The binder covers a patch of β-strands and adjoining loops on a cold-shock protein from Streptomyces, a surface that mixes aromatic, aliphatic and charged side chains. It is an 86-residue minibinder that lays two helices against this face. All structures and binding effects described here are computed, and none has been measured in an experiment.

Target sequence: MPNGIVKWFDSGRGVGVIAQDGAGREVVAYWSAIQGDQDRRLIEGERVLFNVTQDAAGIRADNIHRLPAG

Starting binder: MSEREFRAAKAAFLQMVRDLFPAALDRAPRFGPGEKRRRARELVRVVRGLLRSQLAYLRRQGVSPRNLRSVVRAVERLIAEFRRRV

In silico complex, binder last:
Amino acid sequence: MPNGIVKWFDSGRGVGVIAQDGAGREVVAYWSAIQGDQDRRLIEGERVLFNVTQDAAGIRADNIHRLPAG
Amino acid sequence: MSEREFRAAKAAFLQMVRDLFPAALDRAPRFGPGEKRRRARELVRVVRGLLRSQLAYLRRQGVSPRNLRSVVRAVERLIAEFRRRV
């Protein structure tokens, strides 16, 4: 499963960017793709697991799971 | 890809790019002018990376060079508008 580091996330607007490890690219992250029952936001520097979706609308992260540090 | 499918794809991609600009500028008052400029440069690099990935995708879908250029021009217009506000 792809993983990466949150570059930044605007919790007010529900959108941010993840730098995908090993891929040399960034993907867009929407709040609606964050899994879990809790606060749907990401923190800069946080490590995440996700799926990558690329289609006519662009490349973005889906099924985003927040990971503990390390 | 049909012309109708291309127009829809272009609109959706441009909307995703537009979603990023206000978020990157962040209305949080703690950002000074230097930090705003740094974030703006970083966002432009991110947007150009997204454009590169999108062009590769559209090319694989058989989109004409003319239509690929129209996507580039549209993204560059959004970048120029964004830079005027920074």

Each variant is compared with the parent, the best design up to that point. Residues belong to the binder unless marked as the target's.

Problem: A12 in helix 1 rests against target A57, and V46 in helix 2 against target V17 and E26. What does A12→P/V46→R do?

Solution: It is predicted to destabilize the complex severely, leaving no reliable placement for the binder. Proline may disrupt helix 1, or arginine may fit poorly beside a valine. The starting design remains the parent.

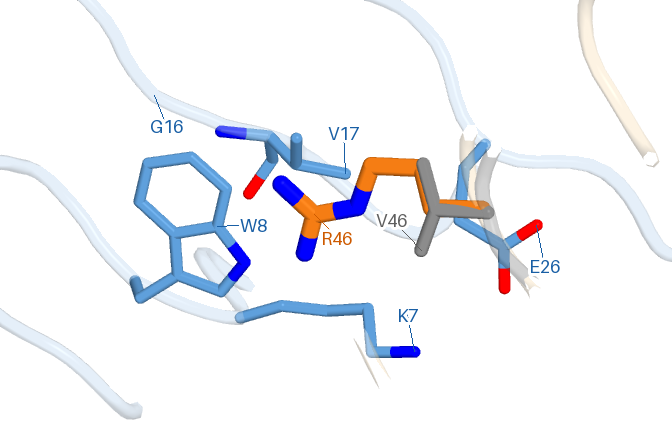
V46→R, overlaid on the parent's pose near target W8, V17 and E26, with the old side chain gray, the new one orange and target residues blue. In every panel, a dashed line is a polar contact in that particular model; the description keeps to bonds found in a majority of the models.

Problem: R52 makes no lasting contact, while Q54 hydrogen-bonds to the backbone of target A56. How does R52→F/Q54→L fare?

Solution: The calculation strongly disfavors it, and the binding mode becomes uncertain. Leucine's side chain cannot hydrogen-bond, which may matter against an exposed loop backbone, though F52 could also be responsible.

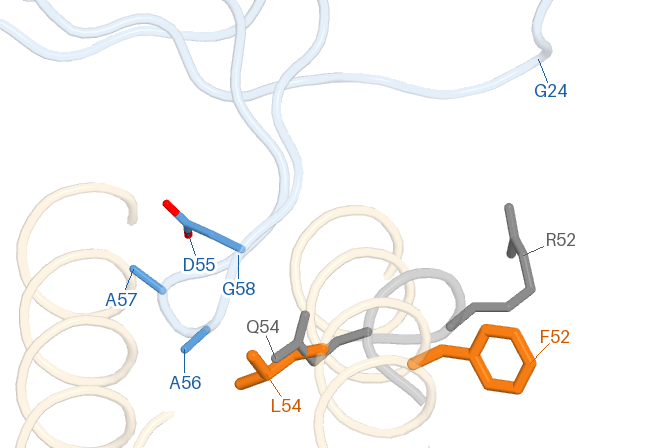
Q54→L and R52→F, with target D55, A56, A57 and G58.

Problem: R27 has no steady partner, and Q54 bonds to the backbone of target A56. What follows from R27→M/Q54→Y?

Solution: Predicted stability is essentially unchanged, so the parent stays. M27 reaches target W8, while Y54 keeps the backbone bond and lies against target A56 and G58. Tyrosine seems an acceptable substitute, but the added packing brings no net gain.

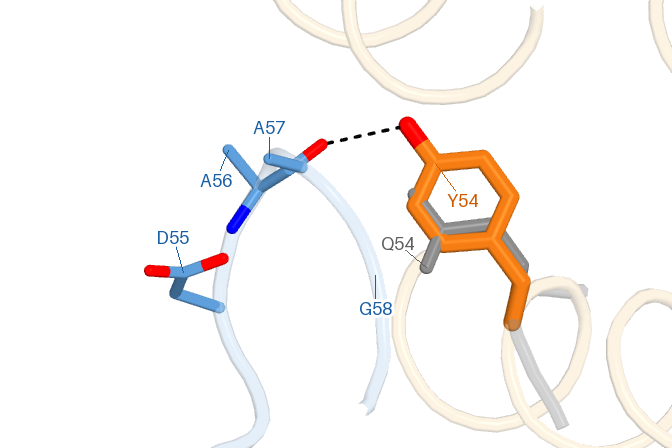
Q54→Y beside target D55, A56, A57 and G58.

Problem: In helix 1, P22 touches target R13, and A23 touches target W8 and D10. What is the effect of P22→V/A23→I?

Solution: The pair is disfavored, and the model cannot dock the binder with confidence. A branched isoleucine may be too bulky where alanine sat close to the tryptophan.

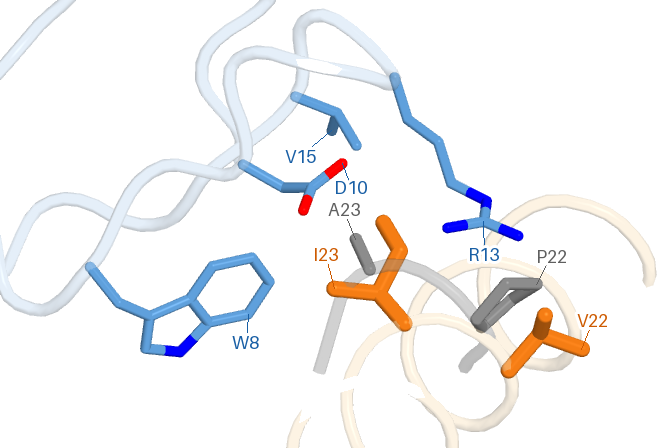
A23→I and P22→V near target W8, D10, R13 and V15.

Problem: L20 in helix 1 sits on target W8 and V28, and R39 in helix 2 grazes target E44. How does L20→M/R39→H compare?

Solution: A large destabilization is predicted, with no dependable pose. Methionine is still hydrophobic, so leucine's shape may matter, or the shorter, mostly neutral histidine may be a poor partner for glutamate.

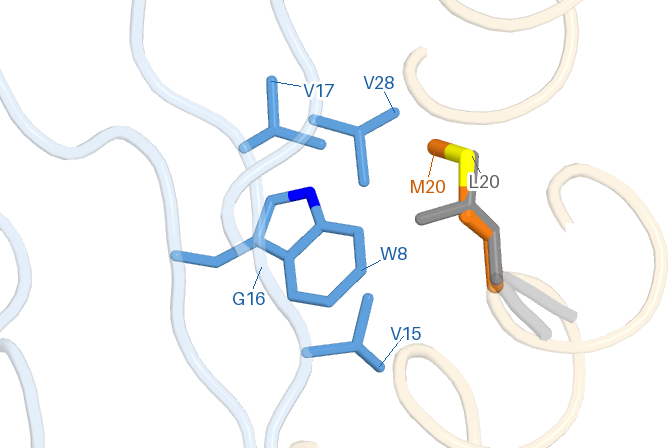
L20→M among target W8, V15, V17 and V28.

Problem: M16 in helix 1 lies on target V28 and Y30, and L50 in helix 2 also meets target V28. What happens with M16→R/L50→M?

Solution: This variant is predicted to stabilize the complex and becomes the parent. R16 packs against target Y30 and A57 and forms a salt bridge with target D55, despite the like charge of target R60 nearby. M50 stays on target V28. Elsewhere, Q54 gains hydrogen bonds while D19 loses its bond to target Y30. The salt bridge is a plausible cause, though neither mutation is tested alone.

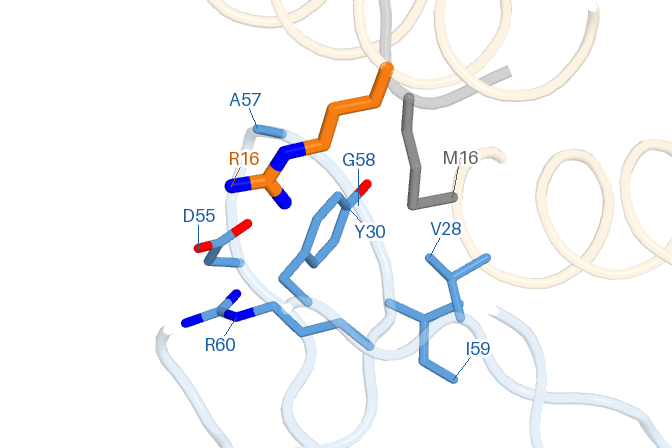
M16→R with target V28, Y30, D55 and R60.

Problem: F13 contacts target A57, and R16 now pairs with target D55 while touching target Y30 and A57. What does F13→Y/R16→L bring?

Solution: The calculation disfavors it. Y13 extends to target G58, but L16 touches only target V28. Hydrophobic packing apparently does not make up for the lost salt bridge.

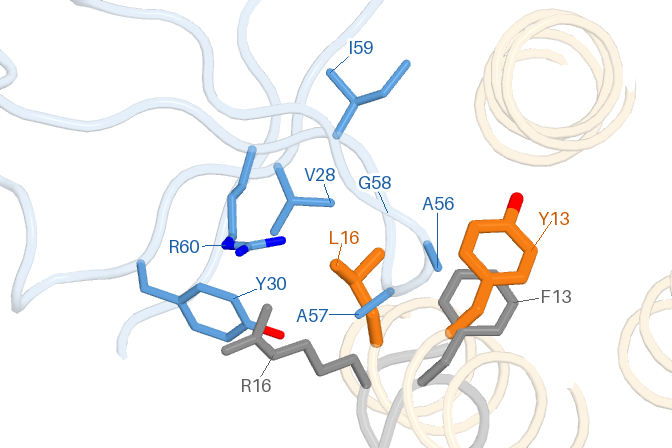
R16→L and F13→Y near target V28, Y30, A57 and G58.

Problem: D26 in helix 1 bridges to target R13 but lies near the acidic target D10. Y57 in helix 2 covers target Q54, D55 and A56. How does D26→E/Y57→R do?

Solution: The complex is predicted to be less stable. E26 keeps the salt bridge, and R57 hydrogen-bonds to the backbone of target D55, but the ring's packing is gone, as is the contact of L20 with target V28. One new bond may be poor compensation for a broad aromatic surface.

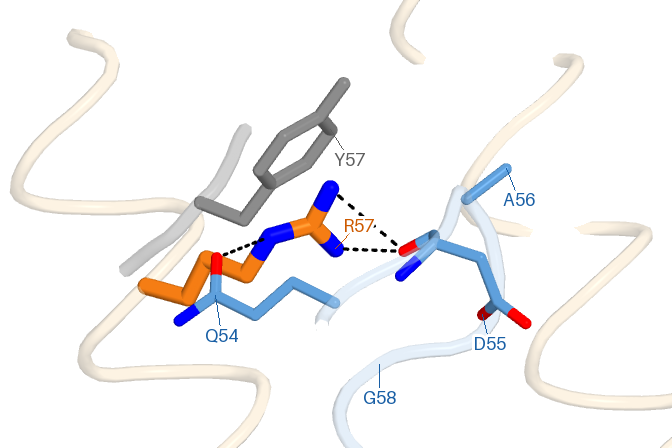
Y57→R beside target Q54, D55 and A56.

Problem: K10 in helix 1 has no steady target contact, and V46 touches target V17 and E26. What comes of K10→F/V46→F?

Solution: The calculation favors it, and both mutations are carried forward. F46 spreads over target V17, E26, V27 and V28, and R16 gains contacts with target V28, I59 and R60, although Q54 loses its extra bonds. Since F10 stays clear of the target, the larger ring covering the strands is the likelier explanation.

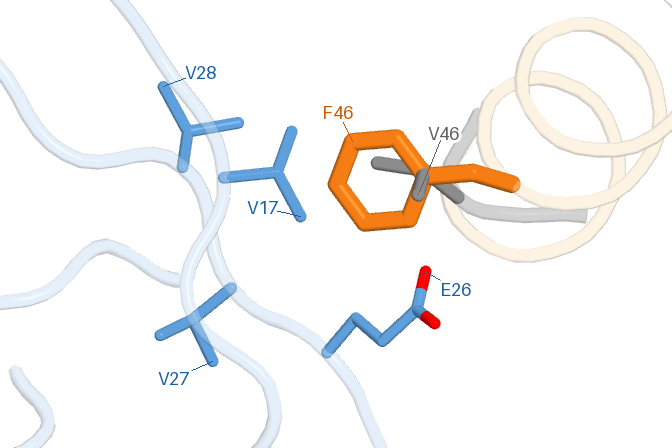
V46→F against target V17, E26, V27 and V28.

Problem: A23 nestles against target W8, D10 and R13, and Q54 bonds to the backbone of target A56. What results from A23→S/Q54→W?

Solution: It is strongly disfavored. S23 adds a hydrogen bond to target D10, and W54 keeps the backbone bond and touches target A57. R27 loses a bond to the backbone of target F9, and R16 and D19 lose some packing, but the contacts do not explain so large a drop.

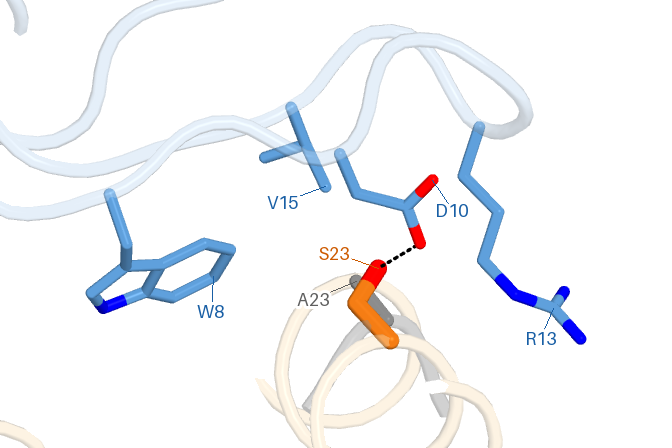
A23→S with target W8, D10, R13 and V15.

Problem: R16 pairs with target D55 and bonds to the backbone of target I59, while D19, a helical turn away, bonds to target Y30. What does R16→M/D19→V do?

Solution: Predicted stability falls sharply, and no convincing pose emerges. Methionine at position 16 was compatible with docking in the starting design, so the cause may be the loss of D19 or of both polar anchors together.

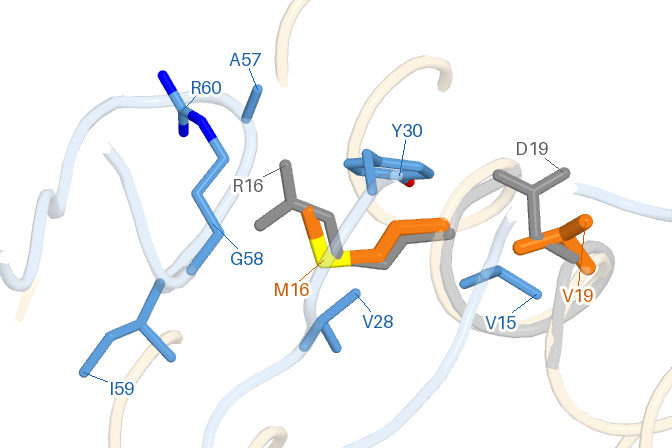
R16→M and D19→V near target V28, Y30, I59 and R60.

Problem: L20 leans on target W8, and Q54 holds the backbone of target A56. How does L20→S/Q54→F fare?

Solution: The calculation disfavors it heavily and cannot settle on a binding mode. Serine probably leaves the tryptophan uncovered, and phenylalanine lacks the hydrogen-bonding group that glutamine and tyrosine offer.

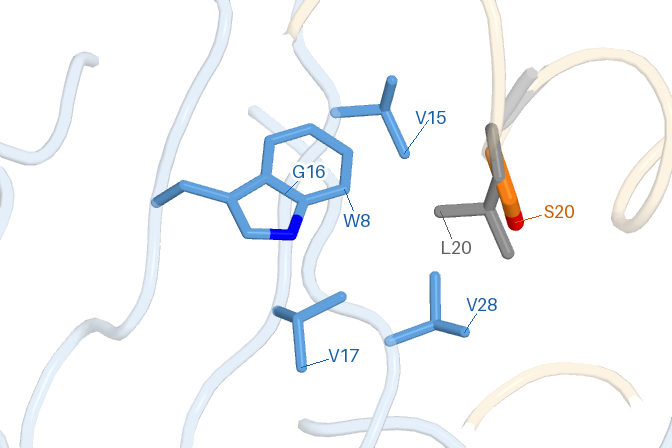
L20→S, overlaid on the parent's pose, with target W8, V15, V17 and V28.

Problem: P22 touches target R13, while F31, in a binder loop, has no steady partner. What is the effect of P22→D/F31→Y?

Solution: The pair is predicted to stabilize the complex, giving a new parent. D22 keeps the contact with target R13 and adds a salt bridge, whereas Y31 only brushes target E44. Charge pairing is the likely gain, though removing a proline may also help the helix.

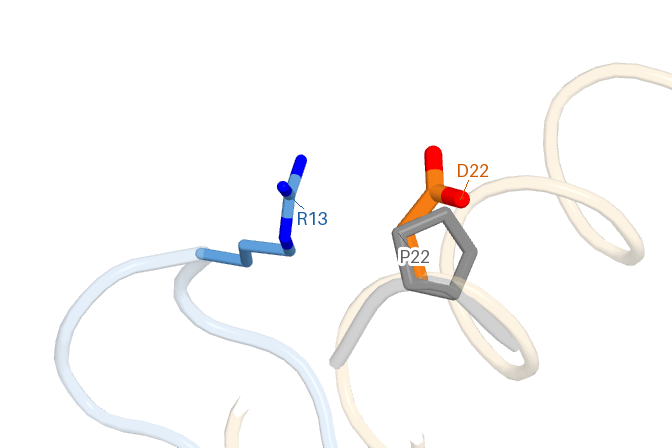
P22→D beside target R13.

Problem: R16 bridges to target D55 amid target V28, Y30, A57 and R60, and R39 now bridges to target E44. What follows from R16→F/R39→M?

Solution: A major destabilization is predicted, and the binder's position becomes unreliable. Neither replacement can pair with a carboxylate, so losing both salt bridges is a reasonable explanation.

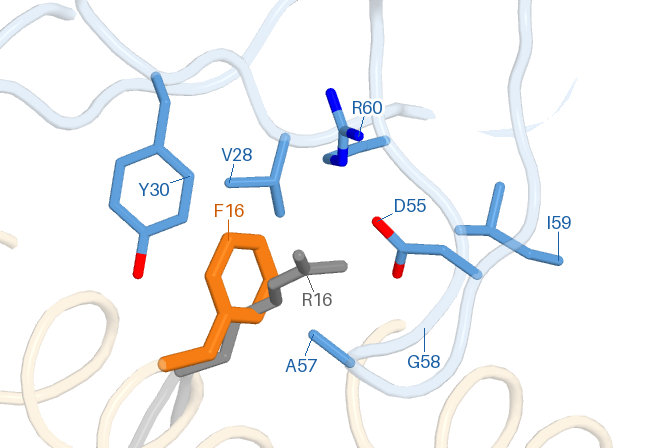
R16→F among target V28, Y30, D55 and R60.

Problem: A23 packs against target W8 and D10, and D26 pairs with target R13 close to target D10. How does A23→G/D26→P compare?

Solution: It is disfavored by the calculation. Both new residues make only glancing contact, and the salt bridge from position 26 disappears. Glycine and proline also tend to weaken helices, which may add to the cost.

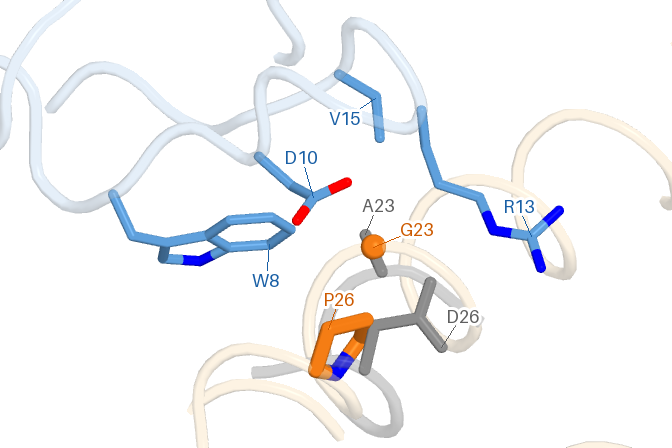
A23→G and D26→P near target W8, D10 and R13.

Problem: L20 covers target W8 and V28, and D26 sits near target D10 and R13. What happens with L20→E/D26→E?

Solution: The variant is predicted to destabilize the complex greatly, with no trustworthy pose. E26 still allowed docking in an earlier variant, so suspicion falls on E20, which would bury a charge against hydrophobic side chains.

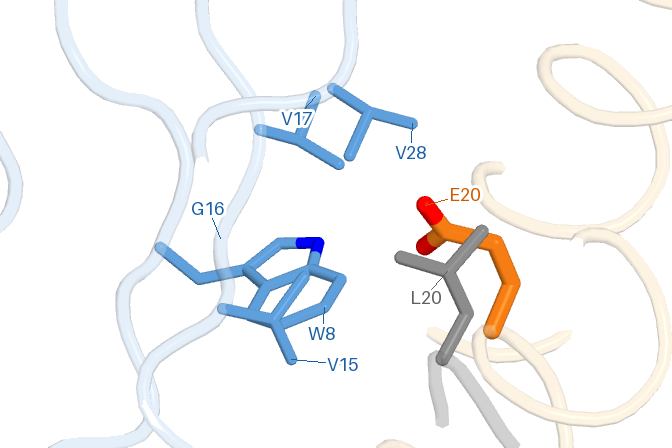
L20→E with target W8, V15, V17 and V28.

Problem: F46 spans target V17, E26, V27 and V28, and Y57 rests on target Q54. What does F46→V/Y57→L bring?

Solution: The calculation prefers the parent. V46 reaches only target E26, L57 still meets target Q54, and D22 loses its salt bridge. The reduced coverage supports the inference that position 46 benefits from a large side chain.

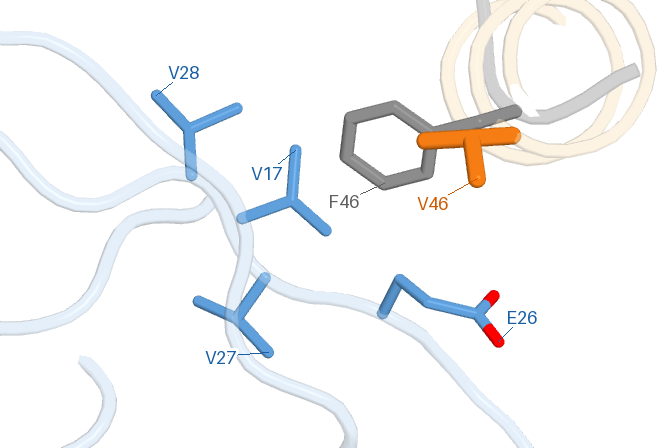
F46→V against target V17, E26, V27 and V28.

Problem: D26 bridges to target R13, and Y57 lies against target Q54. What results from D26→P/Y57→V?

Solution: This is predicted to destabilize the complex. P26 just grazes target D10, and V57 scarcely reaches target Q54. Escaping the like charge of target D10 apparently does not offset the lost bridge and packing.

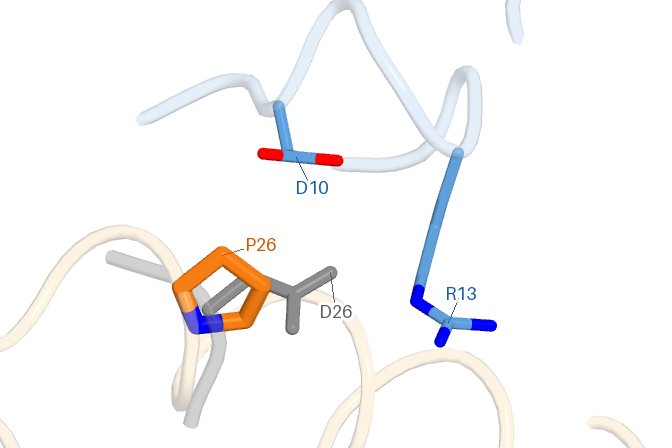
D26→P near target D10 and R13.

The best design overall carries M16→R/L50→M, K10→F/V46→F and P22→D/F31→Y. The calculation strongly favors it over the start and models its interface with confidence.

Final binder: MSEREFRAAFAAFLQRVRDLFDAALDRAPRYGPGEKRRRARELVRFVRGMLRSQLAYLRRQGVSPRNLRSVVRAVERLIAEFRRRV

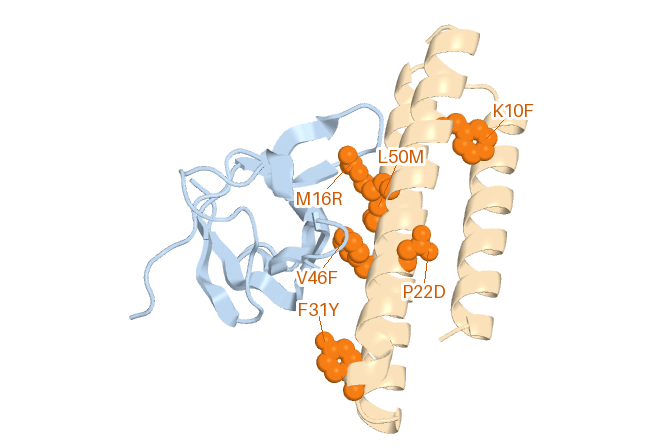
The final complex, with the target pale blue, the binder pale orange and side chains that differ from the start as orange spheres.

The predictions favor a hydrophobic center ringed by polar partners, although the paired mutations leave each position's role an inference. The center calls for leucine at 20 on target W8 and V28, a small alanine at 23 against target W8, and phenylalanine at 46 across the strands, with methionine at 50 alongside.

Around it, the favored design places arginine at 16 opposite target D55, aspartates at 22 and 26 by target R13, arginine at 39 by target E44, and aspartate at 19 bonded to target Y30. The target loop around A56 appears to suit a hydrogen-bonding residue at 54, glutamine or tyrosine, with tyrosine at 57 nearby.

The calculations argue against replacing L20, especially with a polar or charged residue, trading the salt-bridging arginines for hydrophobic side chains, shrinking the aromatics at 46 and 57, and putting new prolines or glycines into helix 1.